# Shaping a nanobody against an HTH OST-type domain

A binder that settles on a partly charged surface must replace the water it displaces with suitable polar partners while fitting closely over the nonpolar parts. The site on this HTH OST-type domain-containing protein poses both demands: its helices and adjoining loops mix acidic and basic side chains with alanine, leucine and tyrosine. Every structure and change in binding described here is predicted, not measured.

Target sequence: MQLSEGTGHSESPESATEYLRSAVEASSDDNGWASLSNVGGLIVKRYPDFDARTYGYAKLSKLIRSLDAFELCSSHTQGKQAVLYVREKKHYD

Starting nanobody: DVQLQASGGGSVQAGGSLRLSCVASQNIDDFLLLGWYRQVPGSQRERVALISWDGTKIAGSVEGRFTISRDNAKNSIYLQMNNLKPEDSAVYYCRAGDFRSYWGQGTQVTVSS

The two are predicted to dock like this:
Amino acid sequence: MQLSEGTGHSESPESATEYLRSAVEASSDDNGWASLSNVGGLIVKRYPDFDARTYGYAKLSKLIRSLDAFELCSSHTQGKQAVLYVREKKHYD
Amino acid sequence: DVQLQASGGGSVQAGGSLRLSCVASQNIDDFLLLGWYRQVPGSQRERVALISWDGTKIAGSVEGRFTISRDNAKNSIYLQMNNLKPEDSAVYYCRAGDFRSYWGQGTQVTVSS
């Protein structure tokens, strides 16, 4: 279900793209993958008022999925919770 | 807007050293990332080294040879390049990232065998 397109909240998703690029790059490994929790933690420490809901999304992962600049993948651990990873697409356009 | 000025490139023999400098037009203390990237014509720009608030990252291809550092009082970022090899020849760009990424104009490094 695509509920994010055309939302009228206070900021456009595109305004977050460069900031998210910086946070993903700062958190990423040599292959460009960063855990979503590290990305989120870094953003909140620098910008404590950051909230995906400003851009019309309930969660950071949904905001990131709405942006064409990023790809997400998940992995599973013995803890049964999927861990989300994010990478910029700039290396594979 | 932040302006970044890169310098320190040049020609050097293999095995030599260079130190690149990047001066920002404003305070750099709180950027999410500061870094150096390089590009050979016809290739994508690749990451060489980063400083973030949680430490430094160095590309595996230059690990043990390159070191990134900063001097906040001078609004400057440095790349110390030791034991240079011909494959390190490229234009080197500095970057500062926050809500926007700012890039320096580049400085050419040429390493001859």

Residues are numbered sequentially along each chain, not by an antibody scheme. Target residues are labelled as such; all others belong to the nanobody. Each mutant is compared with the parent sequence, the best design so far.

## L33→G

L33, in CDR1, lies against target S22, E25 and A26. The glycine mutant underperforms in silico, and no reliable pose emerges. Removing the side chain probably leaves a gap over this helix.

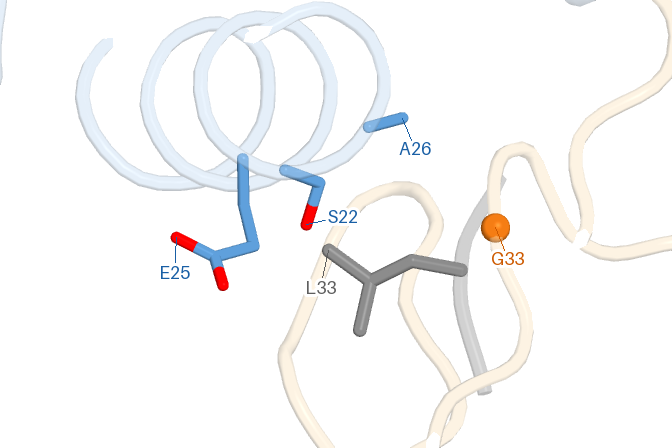
L33→G beside target S22, E25 and A26, with the old side chain gray, the new residue orange and the target blue. Here and below, any dashes link polar atoms that lie close in one sampled model; only those that persist from model to model count as bonds in the text.

## R95→H/G97→A

In CDR3, R95 grazes target E25 and G97 grazes target S22. This pair underperforms in silico and cannot be placed with confidence. Lost positive charge or crowding by the added methyl could be responsible.

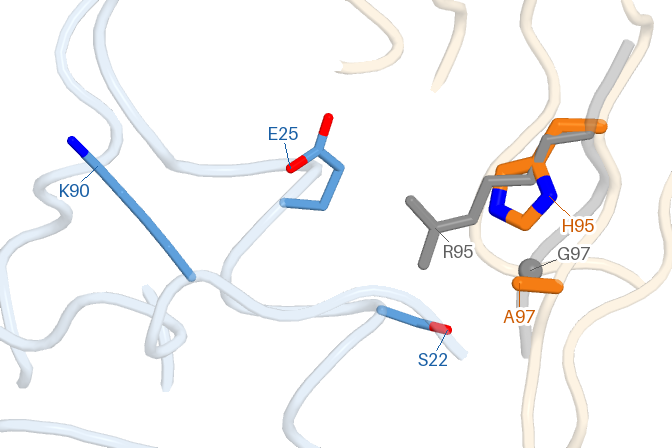
R95→H/G97→A with target S22, E25 and K90.

## F99→L

The CDR3 residue F99 rests on target Y19 and Y47. Leucine outperforms it in silico and enters the parent sequence. It touches the same two tyrosines, so the contacts leave the gain unexplained.

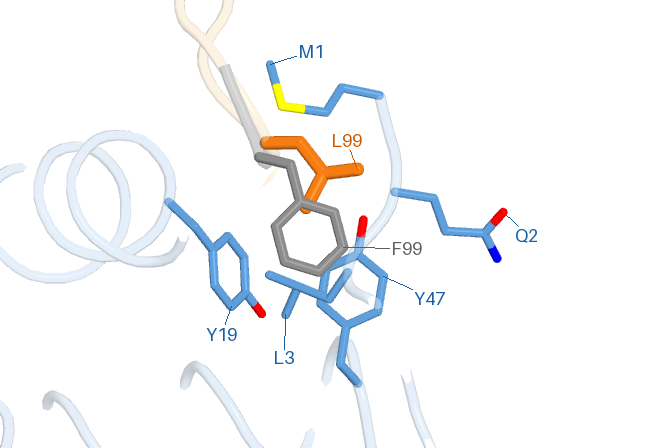
F99→L with target Y19, Y47 and residues M1 to L3.

## S52→N/W53→D/G55→Q

In CDR2, S52 contacts target A26, W53 covers target L42, K45 and R46, and G55 has no lasting partner. Together the mutations underperform in silico.

D53 forms a salt bridge with target K45, N52 brushes target L42, and Q55 stays free, while D98 loses its salt bridge to target R46. An exposed ion pair may be poor compensation for tryptophan's broad surface, though no mutation is isolated.

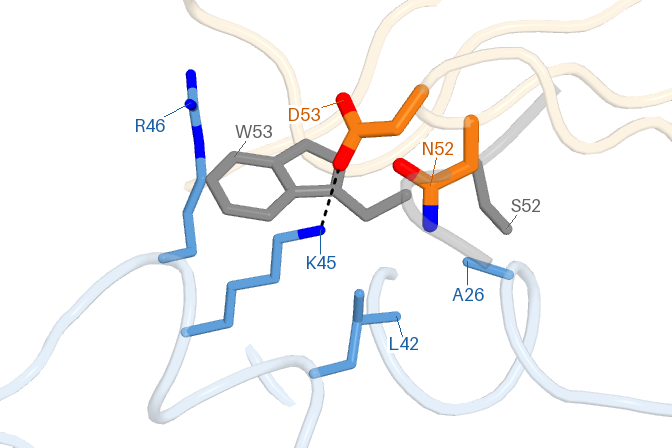
W53→D and S52→N with target A26, L42, K45 and R46.

## D30→R

The backbone of D30, in CDR1, hydrogen-bonds to target R46. With arginine here, the mutant underperforms badly in silico and has no dependable pose. A backbone bond needs no particular side chain, but the new positive charge may repel target R46.

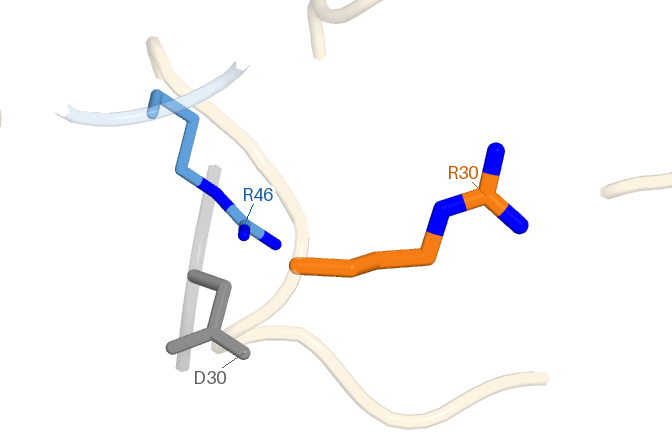
D30→R beside target R46.

## K57→R

K57, in CDR2, leans on target S27. The mutant roughly matches the parent sequence in silico and is not retained. R57 keeps that contact and hydrogen-bonds to the backbone of target A26, but S52 loses its packing there, perhaps cancelling the benefit.

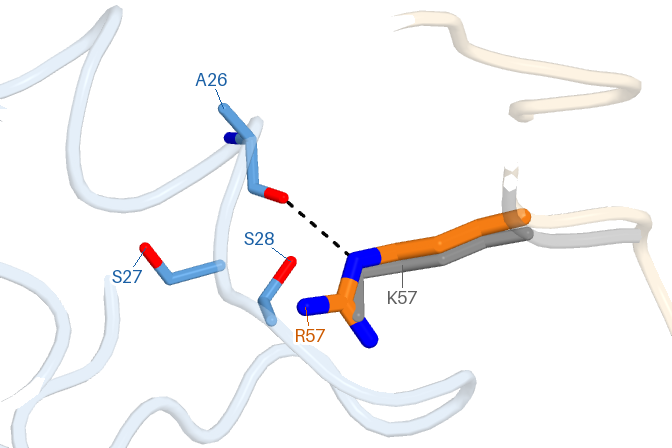
K57→R with target A26, S27 and S28.

## S52→N/G55→Q/K57→R

In the parent sequence, S52 meets target A26, G55 lacks a steady contact, and K57 meets target S27. The combination outperforms it in silico, and all three mutations are carried forward.

R57 hydrogen-bonds to the backbones of target A26 and S27, N52 grazes target L42, Q55 remains free, and L32 leaves target A23. Since R57 alone was neutral, the gain seems to need one or both companions. Their success here also points to W53→D as the earlier liability.

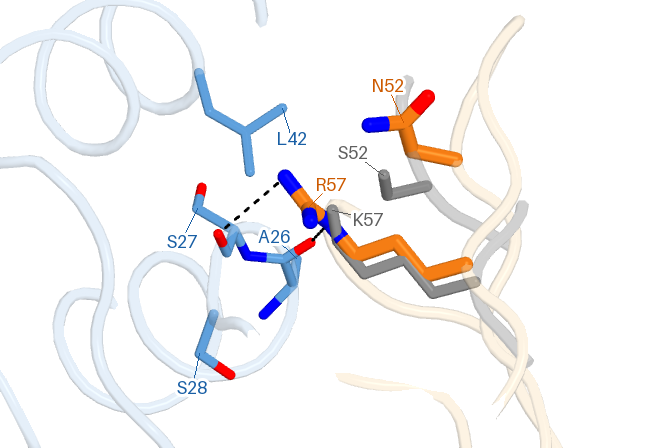
K57→R and S52→N with target A26, S27, S28 and L42.

## G97→V

G97 makes only glancing contact with target S22. Valine underperforms by a wide margin in silico, leaving the pose uncertain. Its branched side chain may not fit, or CDR3 may need a backbone shape that glycine adopts more easily.

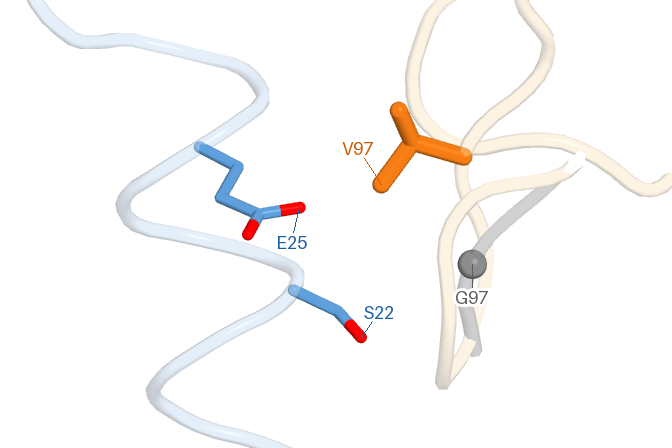
G97→V near target S22 and E25.

## N52→F/I58→H/G97→T

These residues lightly touch target L42, D30 and S22, respectively. In silico, the triple mutant underperforms severely.

F52 spreads over target S22, A23, A26 and L42, H58 loses contact, and T97 still skims target S22. Nanobody D30 loses its bond to target R46, while L32 and L33 lose packing on target L42 and S22, respectively. The ring may displace CDR1, but replacing G97 is equally suspect.

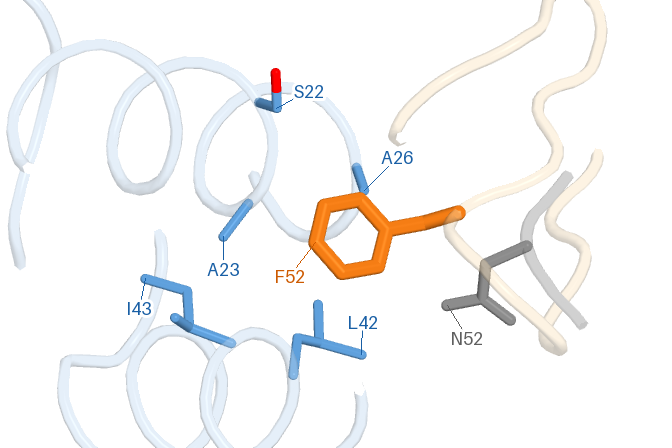
N52→F among target S22, A23, A26, L42 and I43.

## D54→F

D54, in CDR2, just reaches target K45. The phenylalanine mutant outperforms the parent sequence in silico and replaces it.

F54 packs against target L42 and K45. L32 gains target Y19, and R57 gains packing on target S28 while losing its bond to target A26. Lysine has a long hydrocarbon stem, so together with leucine it plausibly offers a good seat for a ring.

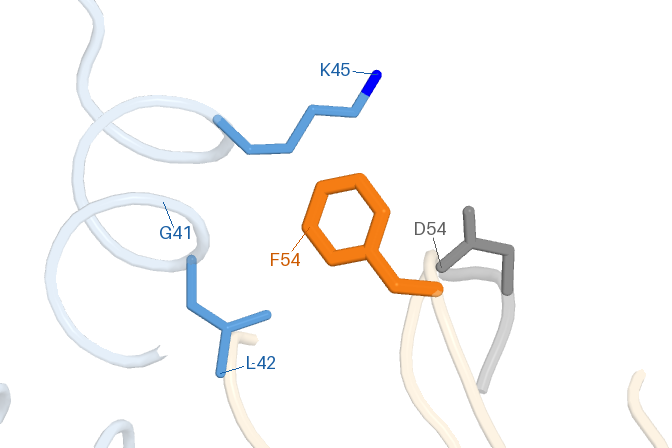
D54→F with target G41, L42 and K45, the old binder superimposed on the new pose.

## R57→K/L99→F

R57 now lies against target S28 and bonds to its backbone, while L99 contacts target Y19 and Y47. Restoring both starting residues outperforms this arrangement in silico, giving a new parent sequence.

K57 makes the equivalent contacts with target S27, and F99 only brushes target E18, Y19 and Y47. The contacts do not explain the gain, and neither mutation can be credited alone. Earlier preferences may have shifted as CDR2 changed.

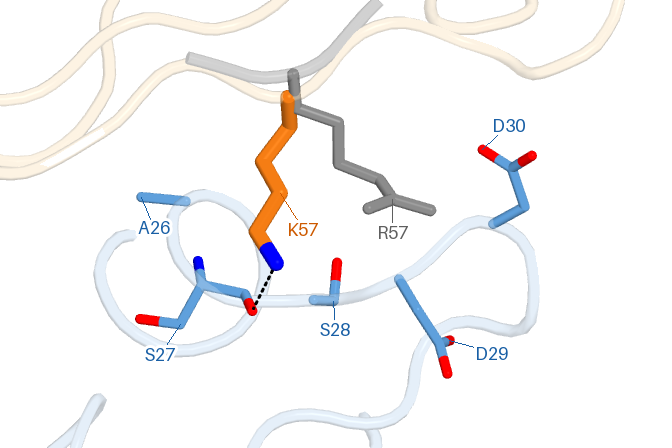
R57→K beside target A26 through D30.

## L50→F/Y102→L

L50, in CDR2, sits on target E25 and A26; Y102, in CDR3, has no steady partner. The mutant underperforms heavily in silico.

F50 keeps both contacts, L102 makes none, and F99 gains a backbone bond to target S22. However, framework R47 loses its salt bridge to target E25, K57 its bond to target S27, and L32 its contact with target Y19. The larger ring may disturb its neighbours, although Y102 could matter for loop support.

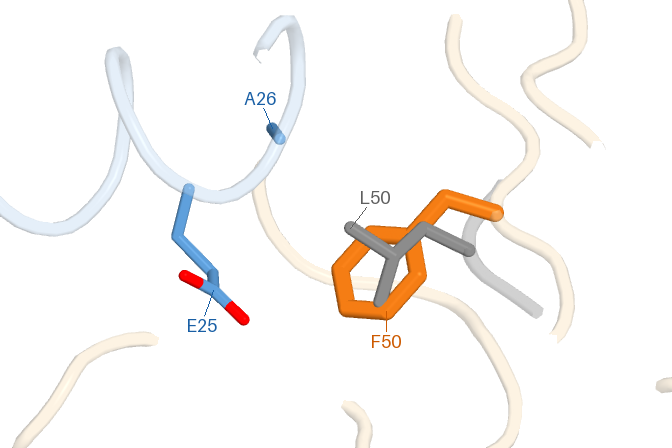
L50→F against target E25 and A26.

## F54→L

F54 covers target L42 and K45. In silico, leucine underperforms it sharply and makes no lasting target contact, though F99 gains packing on target Y19. Hydrophobicity alone seems insufficient: the ring's reach and flat face probably matter.

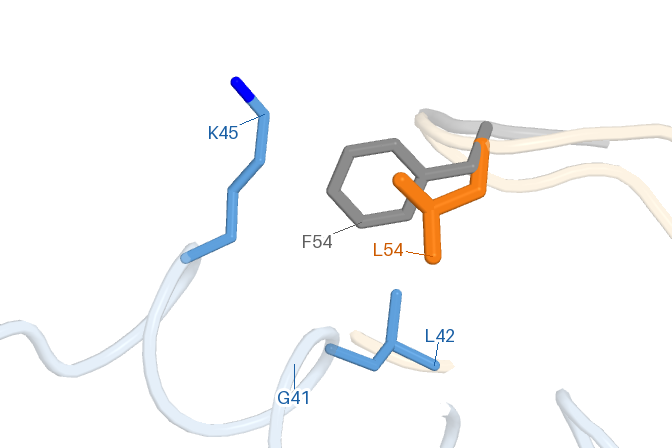
F54→L with target G41, L42 and K45.

## I58→K/G97→S

I58, in CDR2, skims target D30, and G97 skims target S22. The pair greatly underperforms the parent sequence in silico.

K58 forms no salt bridge. S97 hydrogen-bonds to target S22 and D98 gains packing on target R46, but L33 loses target S22 and L50 loses target A26. Even a small side chain at 97 may push the surfaces apart, though K58 could contribute.

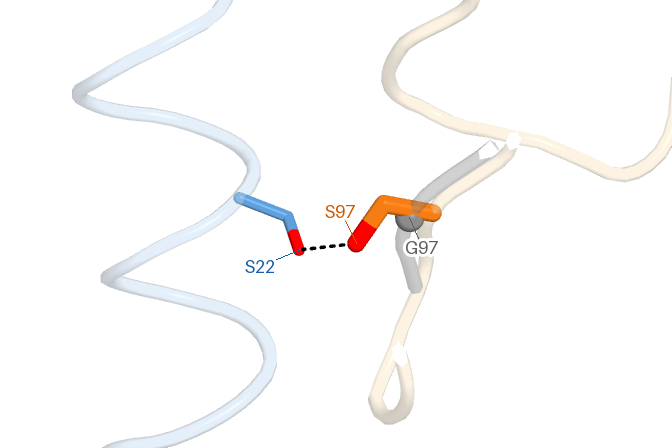
G97→S beside target S22.

## I58→L

I58 has only its faint contact with target D30. Leucine performs about equally in silico, so isoleucine stays.

L58 is similarly peripheral. R95 gains a salt bridge to target E25 and F99 packs on target Y19, while L50 loses target E25, and N52 and K57 lose their bonds to the target backbone. These shifts may offset one another.

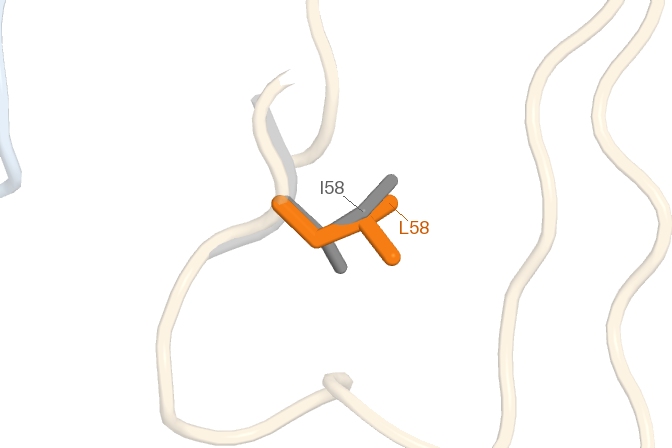
I58→L, with no target residue near enough to draw.

## L50→I

L50 spans target E25 and A26. Its isomer underperforms in silico. I50 retains only target A26, K57 loses its bond to target S27, and R95 pairs with target E25. Similar shifts were harmless with I58→L, so the cause may instead be isoleucine's branching close to the backbone.

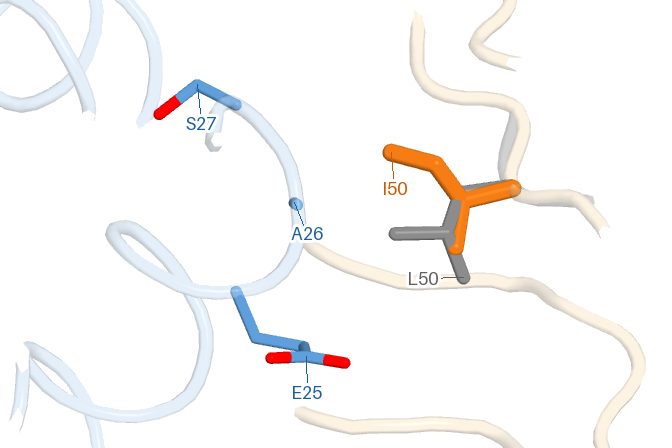
L50→I with target E25, A26 and S27.

## F31→K

F31, in CDR1, has slight contact with target R46. The lysine mutant underperforms markedly in silico.

K31 finds no steady partner, L32 loses target Y19, and D98 loses its hydrogen bond to target Y47, despite new contacts from R95 and F99. The ring may support CDR1 internally, and positive charge may be unwelcome near target R46.

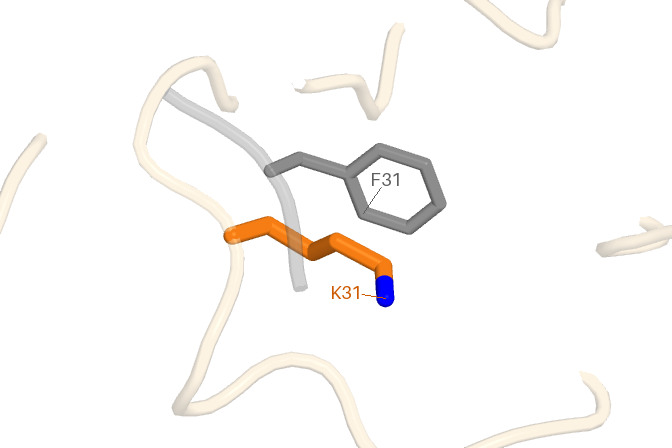
F31→K, with no target residue close enough to show.

## The resulting design

The best design is the parent sequence established by R57→K/L99→F. It differs from the start by S52→N/D54→F/G55→Q, far outperforms it in silico, and has a confidently predicted interface.

Final sequence: DVQLQASGGGSVQAGGSLRLSCVASQNIDDFLLLGWYRQVPGSQRERVALINWFQTKIAGSVEGRFTISRDNAKNSIYLQMNNLKPEDSAVYYCRAGDFRSYWGQGTQVTVSS

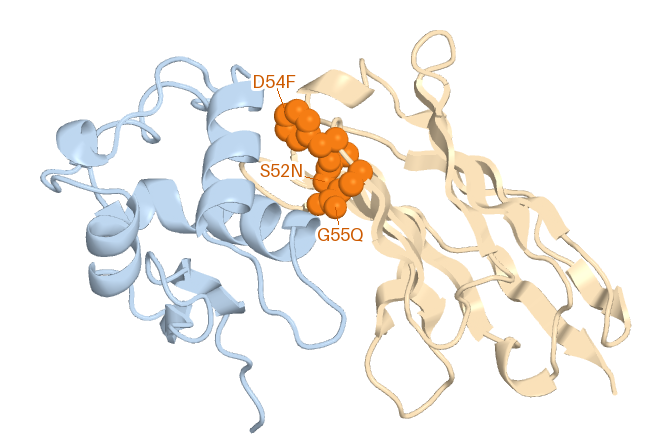
The final complex, with the target pale blue, the nanobody pale orange and side chains that differ from the start as orange spheres.

## What this target wants from a binder

The predictions favor aromatic cover for target L42 and K45, supplied by W53 and F54. Leucines at 33 and 50 suit the helix around target E25 and A26, with L32 bridging target Y19, S22, L42 and R46.

Polar contacts surround this packing. Framework Y37 and R47 engage target E25, acidic D98 binds target R46 and Y47, and nanobody D30 offers its backbone to target R46. N52 and K57 bond to the backbones of target A26 and S27. Position 58 accepts isoleucine or leucine, while the preference at 99 appears to depend on context.

The predictions also favor keeping F31 and G97, despite their slight contacts; every mutant replacing G97 underperforms, though only valine is tested alone. They argue against positive charge at 30 or 31, smaller side chains at 33, 53 or 54, and reshaping L50. An added hydrogen bond or salt bridge is not, by itself, a sign of better predicted binding.